# Fitting a minibinder to an Acidicapsa VapC toxin

The target is a VapC family toxin from a type II toxin-antitoxin system of Acidicapsa.

Target sequence: MKLLLDTNALLWMMNGSPQLSQRANAAIRSLSNEGFVSIGSIWEAAIKHRSGNLPQAATLLSDPRAVLANLNLTPLPLHLEHAKLAGLMTNSHKDPLNRMIAAQAILEGLTLVSADAIFDSMLVTRLW

Starting binder, 64 residues: SKEELIERSAEIAASFAKSESQAEAAKKEFEKMSEEHLEKYLERVKGVTRYSEVALAIYEIQNQ

In silico complex, binder last:
């Protein structure tokens, strides 16, 4: 499987948090799976960290490339078609990042690793 | 009938879906569409080969 972690899943994996489900943890660590993180998650983490709402992101933000590499996670760049699809998502989703992550998962054929059930209404495959 | 259009639309989407969740989400979107939108969807997805093309058709038609 090709996996796309949302911001919370990434941070919970980094910190060994029990909030990462056993199923998500097993999937991320499986050698048969590839893990990806949107560059949008780095943007979200930086915004929240600057405002004091995500102090645990400090390590990630100090060197995102190195942190992702050490976790065998690949940064996923934003492409023009990702932005277009995310903008067309008119359902109940007011969060632009959730729409972007969902669009990337759809267009790149990724399974989204997220605890947030809102993604189940967004035409993605969600693992939790 | 509208029910037949929904069933046909959901059948096509399910054939490309990678999970039951994707197929169920697509069906819920078709249930919200008018007959006119369902007919546009069915025409739009002729010849598609990937679920991403199905998802694009759904979201684009809903914005019409």
């Amino acid at each position: 499987m090709k996996l796309l972690l949302d911001t919370n899943a990434l941070l919970w994996m980094m910190n060994g948090s029990p909030q990462l489900s056993q199923r998500a943890n097993a999937a991320i660590r499986s050698l048969s799976n590839e893990g990806f993180v949107s560059i949008g998650s780095i943007w979200e983490a930086a915004i929240k960290h600057r405002s004091g709402n995500l102090p645990q992101a400090a390590t990630l933000l100090s060197d995102p490339r190195a942190v992702l590499a050490n976790l065998n996670l690949t940064p996923l760049p934003l492409h023009l078609e990702h932005a277009k699809l995310a903008g067309l998502m008119t359902n109940s989703h007011k969060d632009p990042l959730n729409r972007m992550i969902a669009a990337q998962a759809i267009l790149e054929g990724l399974t989204l690793v997220s605890a947030d059930a809102i993604f189940d209404s967004m035409l993605v495959t969600r693992l939790w | 009938s509208k029910e037949e259009l929904i069933e046909r639309s959901a059948e096509i989407a399910a054939s490309f879906a990678k999970s039951e969740s994707q197929a169920e989400a697509a069906k819920k979107e078709f249930e919200k569409m008018s007959e006119e939108h369902l007919e546009k969807y069915l025409e739009r997805v002729k010849g598609v080969t990937r679920y991403s093309e199905v998802a694009l058709a759904i979201y684009e038609i809903q914005n019409q």

The site includes target Leu85, Leu88, Ile106 and Leu107 on helices, Met89 and Leu123 in loops, and nearby Lys84 and Thr125. Nothing here was made or tested; all structures and binding effects are predictions.

Each step mutates the binder and is compared with the working design, the best so far.

## Helices 2 and 4

Step 1. Binder Lys32 grazes target Asn91, and Ser52 rests against Ile106. Does K32H+S52M gain or lose predicted affinity?

Result: It loses affinity, and no reliable pose emerges. Methionine may be too large beside Ile106, though His32 could also be responsible.

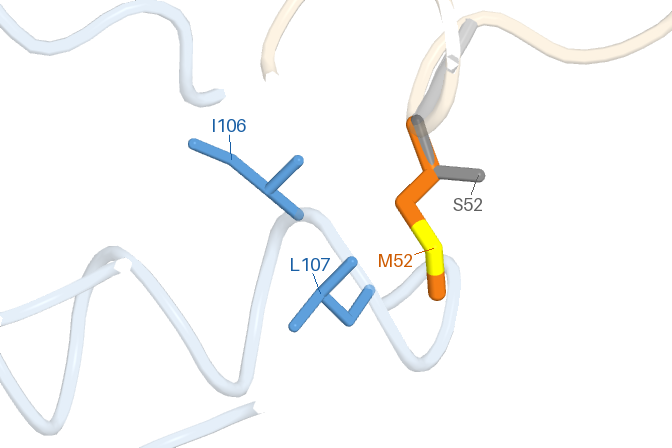
S52M overlaid on the earlier pose beside Ile106 and Leu107, with the old side chain gray, the new orange and target residues blue. The close-ups each come from a single predicted structure, whose polar contacts are dashed; some don't hold up in repeat predictions, and the text doesn't count them.

Step 2. Binder Tyr51 lies against target Leu123, and Asn63 contacts Leu88 and hydrogen-bonds to its backbone. Could Y51F+N63S give a tighter predicted hold?

Result: Yes, and both mutations are kept. Phe51 still meets Leu123, while Ser63 only brushes Leu88. Shedding the hydroxyl may suit a nonpolar neighbor, but the contacts do not explain the gain.

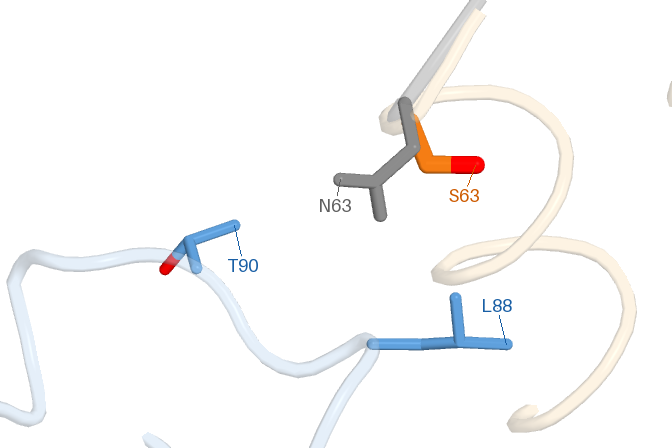
N63S near target Leu88 and Thr90.

Step 3. Binder Ser21 skims target Asp120 and Val124. Gln22 contacts Leu123 and Val124, hydrogen-bonding to Thr125 and the Leu123 backbone. Would S21K+Q22L leave predicted binding unaffected?

Result: Yes, essentially, so the working design stays. Lys21 forms a salt bridge with Asp120 but approaches like-charged Arg126. Leu22 retains the packing without the hydrogen bonds, and binder Ala25 leaves Leu123. Gains and losses may cancel.

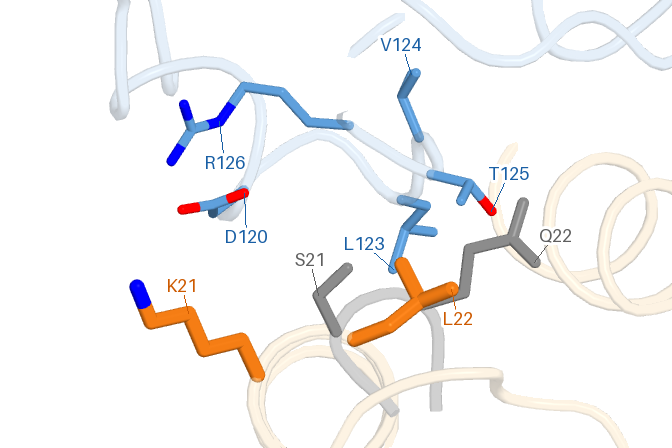
S21K+Q22L beside target Asp120, Leu123, Thr125 and Arg126.

Step 4. Binder Ala25 nestles against target Ser121 and Leu123, while Ser21 makes only glancing contact. Is S21G+A25V a predicted improvement?

Result: No, it is a setback. Val25 keeps both neighbors, but Gly21 has no lasting contact and binder Gln22 loses its packing against Leu123. Valine may crowd the site, or glycine may loosen helix 2.

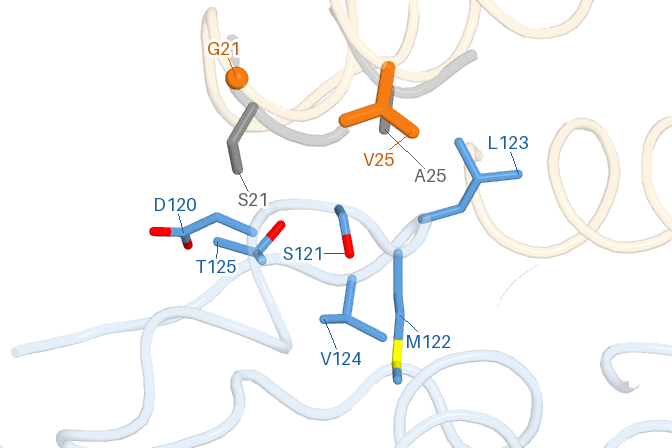
S21G+A25V along target Asp120 through Thr125.

Step 5. Binder Ser52 now meets target Ile106 and Leu107. Tyr59 covers Leu85, Met89 and Leu123 and hydrogen-bonds to the Met122 backbone. Is S52A+Y59V predicted to bind more tightly?

Result: Yes, and it becomes the working design. Ala52 keeps both contacts, Val59 meets Leu85, Leu88 and Met89, and binder Leu56 gains Leu107. Compact nonpolar side chains may seat helix 4 better, outweighing the lost hydrogen bond.

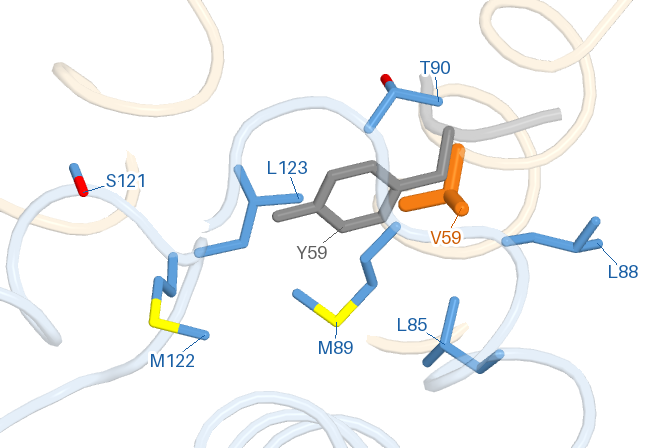
Y59V among target Leu85, Leu88, Met89 and Leu123.

## Around Leu123, Thr125 and Lys84

Step 6. Binder Ser19, in a loop, hydrogen-bonds to target Thr125, and Ala26 grazes Leu123. Statement: S19V+A26I would impair predicted recognition. True?

Result: True, severely, with no dependable pose. Valine cannot supply serine's hydrogen bond, and isoleucine may overfill position 26.

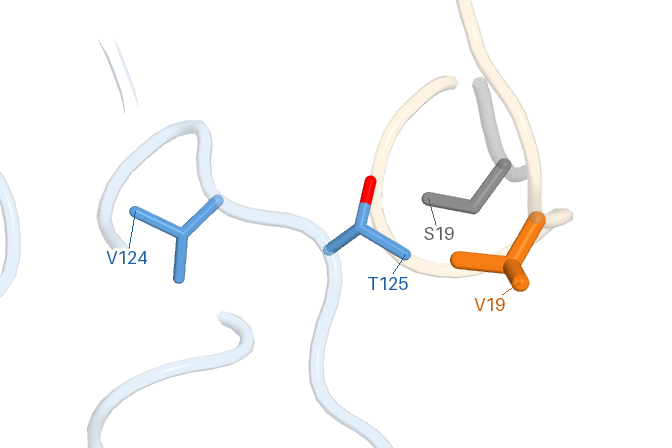
S19V beside target Val124 and Thr125.

Step 7. Binder Glu29 has no stable target contact, while Glu60 forms a salt bridge with Lys84. Does E29K+E60G gain or lose predicted affinity?

Result: It loses a great deal, and its placement is uncertain. Glycine removes the charged partner of Lys84 and may weaken helix 4, although the charge reversal at 29 could also matter.

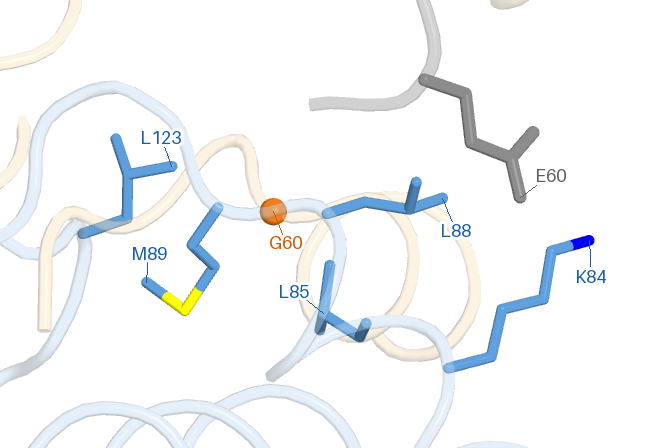
E60G overlaid on the earlier pose near target Lys84 and Leu88.

Step 8. Binder Ala25 touches target Ser121 and Leu123, and Ile58 just reaches Leu123. Could A25G+I58E tighten the predicted hold?

Result: No, the hold is far looser, without a trustworthy pose. Removing a methyl group and adding a charge may both spoil the nonpolar surroundings of Leu123.

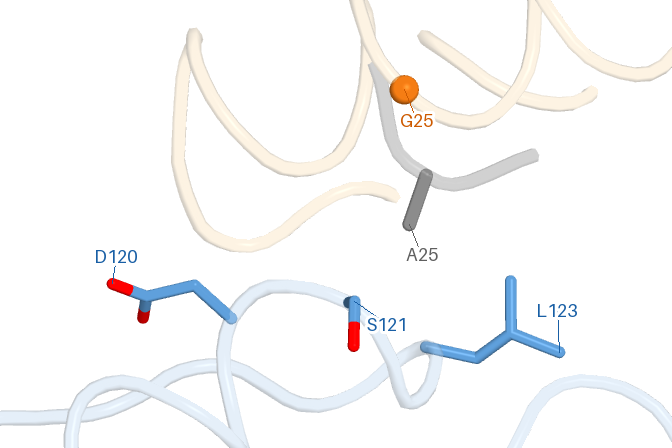
A25G overlaid on the earlier pose beside target Ser121 and Leu123.

Step 9. Binder Ser21 skims target Asp120, Val124 and Thr125, and Glu29 has no regular partner. Would S21Q+E29K leave predicted binding unaffected?

Result: No, binding drops sharply and the pose is unresolved. The old contacts offer little explanation. E29K also appears in step 7, making it a suspect, but it is never tried alone.

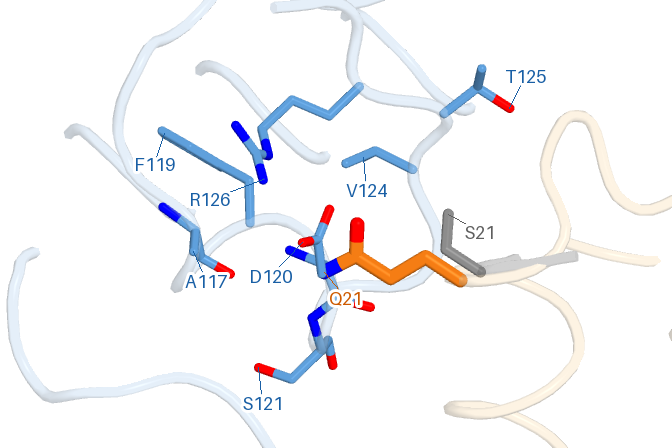
S21Q overlaid on the earlier pose near target Asp120, Val124 and Thr125.

Step 10. Binder Gln22 hydrogen-bonds to target Leu123 and Thr125, and Val59 meets Leu85, Leu88 and Met89. Is Q22S+V59A a predicted improvement?

Result: No, it is a large setback, with no convincing pose. Both replacements are shorter and probably leave gaps.

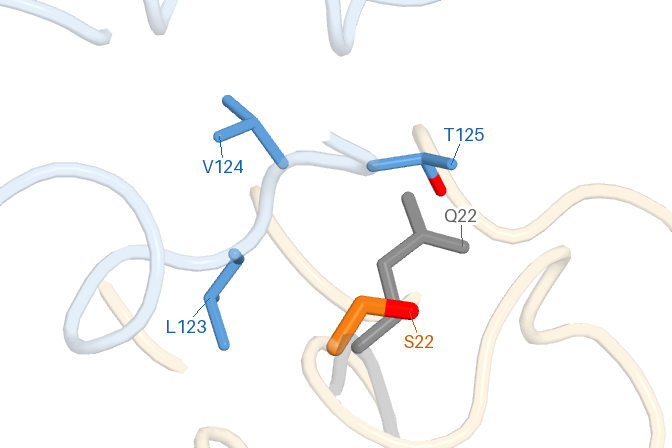
Q22S beside target Leu123, Val124 and Thr125.

## Facing Ile106, Leu107 and Leu123

Step 11. Binder Phe51 leans on target Leu123, which Ala26 grazes. Ala52 meets Ile106 and Leu107, and Gln62 has no consistent contact. Is A26S+F51A+A52S+Q62A predicted to bind more tightly?

Result: No, binding is much weaker and the pose uncertain. Losing the aromatic ring is a plausible cause, since Ser52 is tolerated in earlier designs.

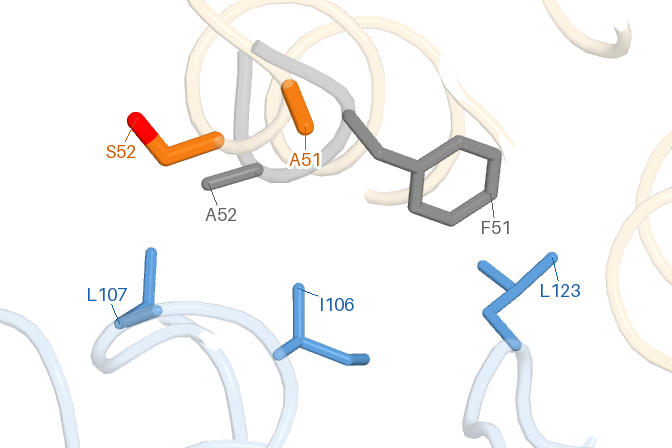
F51A+A52S overlaid on the earlier pose by target Ile106, Leu107 and Leu123.

Step 12. Binder Phe51 and Ala52 together cover target Leu123, Ile106 and Leu107. Statement: F51T+A52L would impair predicted recognition. True?

Result: True, greatly, and no reliable pose remains. Moving bulk from 51 to 52 may expose Leu123 while crowding Ile106.

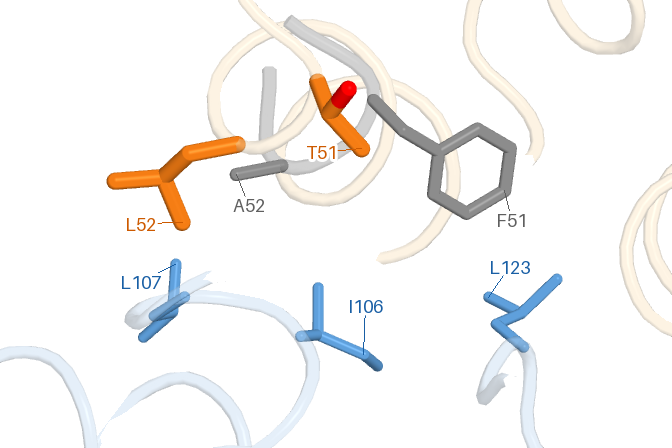
F51T+A52L overlaid on the earlier pose by target Ile106, Leu107 and Leu123.

Step 13. Binder Ser21, Ala25 and Ala26 line the target's Asp120 to Thr125 stretch, while Leu56 contacts Leu85 and Leu107. Does S21Y+A25T+A26M+L56E gain or lose predicted affinity?

Result: It loses heavily, and the binder shifts. Glu56 forms a salt bridge with Lys84 and Thr25 hydrogen-bonds to Thr125, but Ser19 lets go of Thr125. Tyr21 and Met26 hardly engage. The new polar contacts apparently cannot replace Leu56's hydrophobic packing and the original seating.

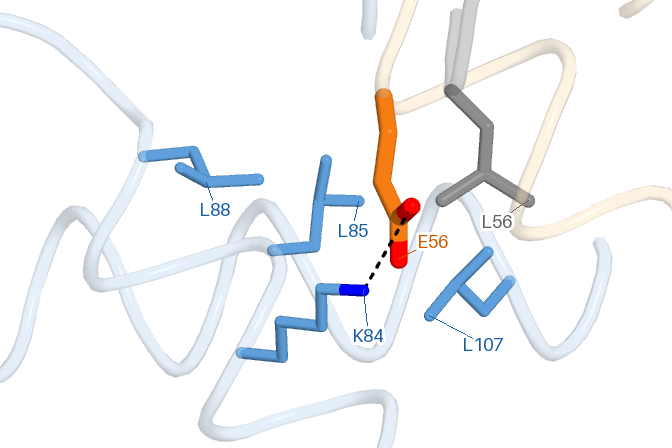
L56E among target Lys84, Leu85, Leu88 and Leu107.

Step 14. Binder Lys18, in the loop, hydrogen-bonds to the target's Gly109 backbone, and Gln22 bonds to Leu123 and Thr125. Could K18Y+Q22W tighten the predicted hold?

Result: No, it loosens drastically, with no credible pose. The rings may be too bulky here. Lost Gln22 hydrogen bonds seem an incomplete explanation, given step 3.

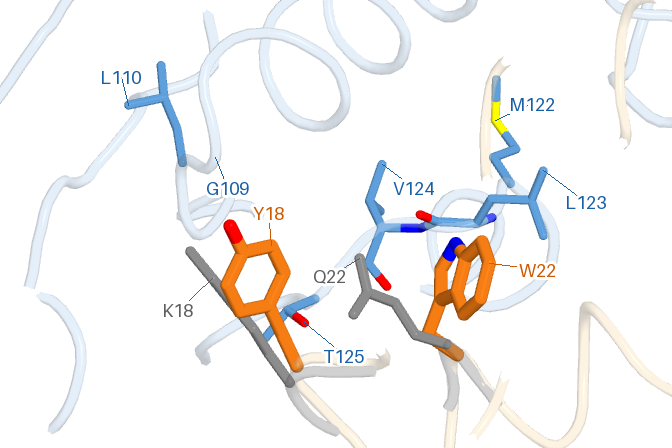
K18Y+Q22W overlaid on the earlier pose near target Gly109, Leu123 and Thr125.

Step 15. Binder Lys18 bonds to target Gly109, and Ala25 touches Ser121 and Leu123. Leu56 meets Leu85 and Leu107, and Val59 meets Leu85, Leu88 and Met89. Would K18S+A25S+L56I+V59L leave predicted binding unaffected?

Result: No, binding rises, and all four are kept. Ser18 hydrogen-bonds to Thr125, and Ser25 adds a bond to the Leu123 backbone. Ile56 retains only Leu107, Leu59 trades Leu88 for Leu123, and binder Ser63 leaves Leu88. Small hydrogen-bonding groups and leucine's longer reach may both help.

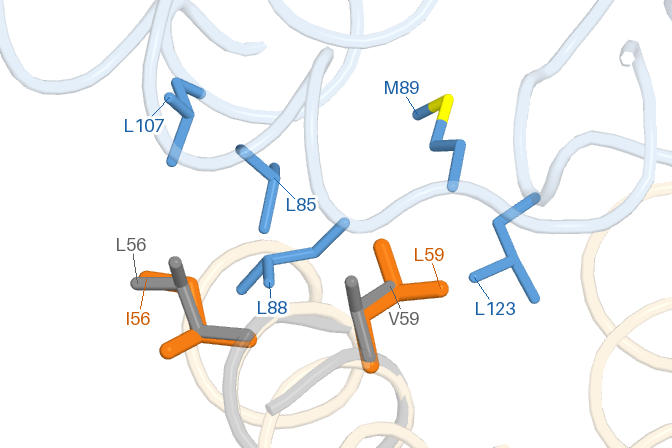
L56I+V59L among target Leu85, Met89, Leu107 and Leu123.

Step 16. Binder Ala26 grazes target Leu123, Ala52 meets Ile106 and Leu107, Ile56 touches Leu107, and Glu60 pairs with Lys84. Is A26I+A52H+I56L+E60I a predicted improvement?

Result: No, it falls far behind, lacking a dependable pose. Crowding at 26 or 52 and the missing salt bridge are likelier causes than leucine at 56, which earlier designs accommodate.

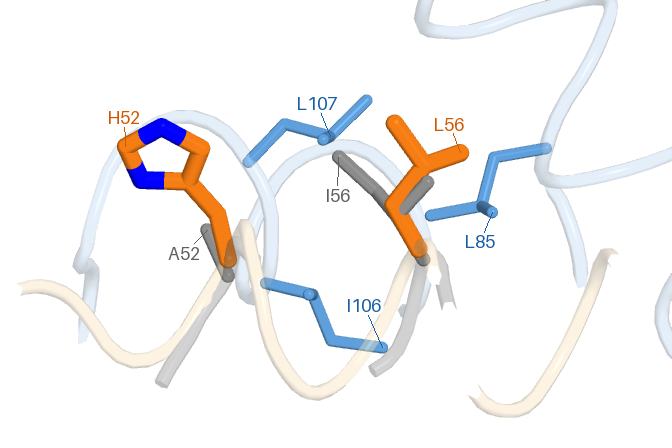
A52H+I56L overlaid on the earlier pose by target Leu85, Ile106 and Leu107.

## What the target wants

The best design comes from step 15 and carries K18S+A25S+Y51F+S52A+L56I+Y59L+N63S. Its predicted binding is far better than the start's, with a confidently modelled interface.

Final sequence: SKEELIERSAEIAASFASSESQAESAKKEFEKMSEEHLEKYLERVKGVTRFAEVAIAILEIQSQ

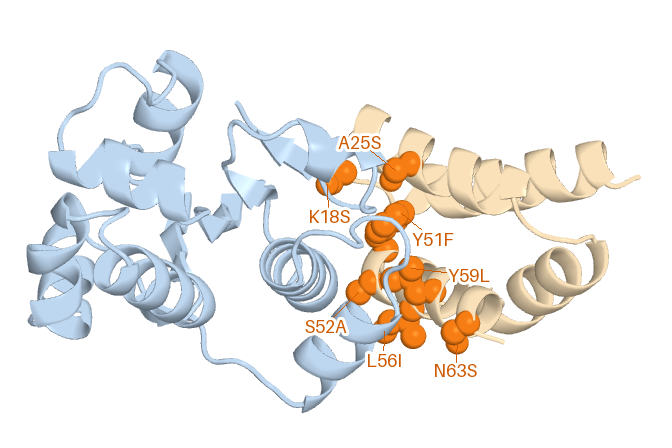
The final complex, with the target pale blue, the binder pale orange and side chains changed from the start as orange spheres.

Because mutations always come in groups, individual preferences are inferences. On binder helix 4, the predictions favor an aromatic ring at 51 against target Leu123, small alanines at 52 and 55 against Ile106, and a branched hydrophobic residue at 56 against Leu107. Leucine at 59 spans Leu85, Met89 and Leu123, and Glu60 pairs with Lys84.

On the binder's loop and helix 2, they favor hydrogen bonds: Ser18, Ser19 and Gln22 to target Thr125, and Gln22 and Ser25 to the Leu123 backbone.

They argue against bulk at binder positions 26 and 52, tryptophan at 22, glycine or branched residues at 25, shrinking 51, alanine at 59, acids at 56 or 58, lysine at 29, and giving up Ser19 or Glu60.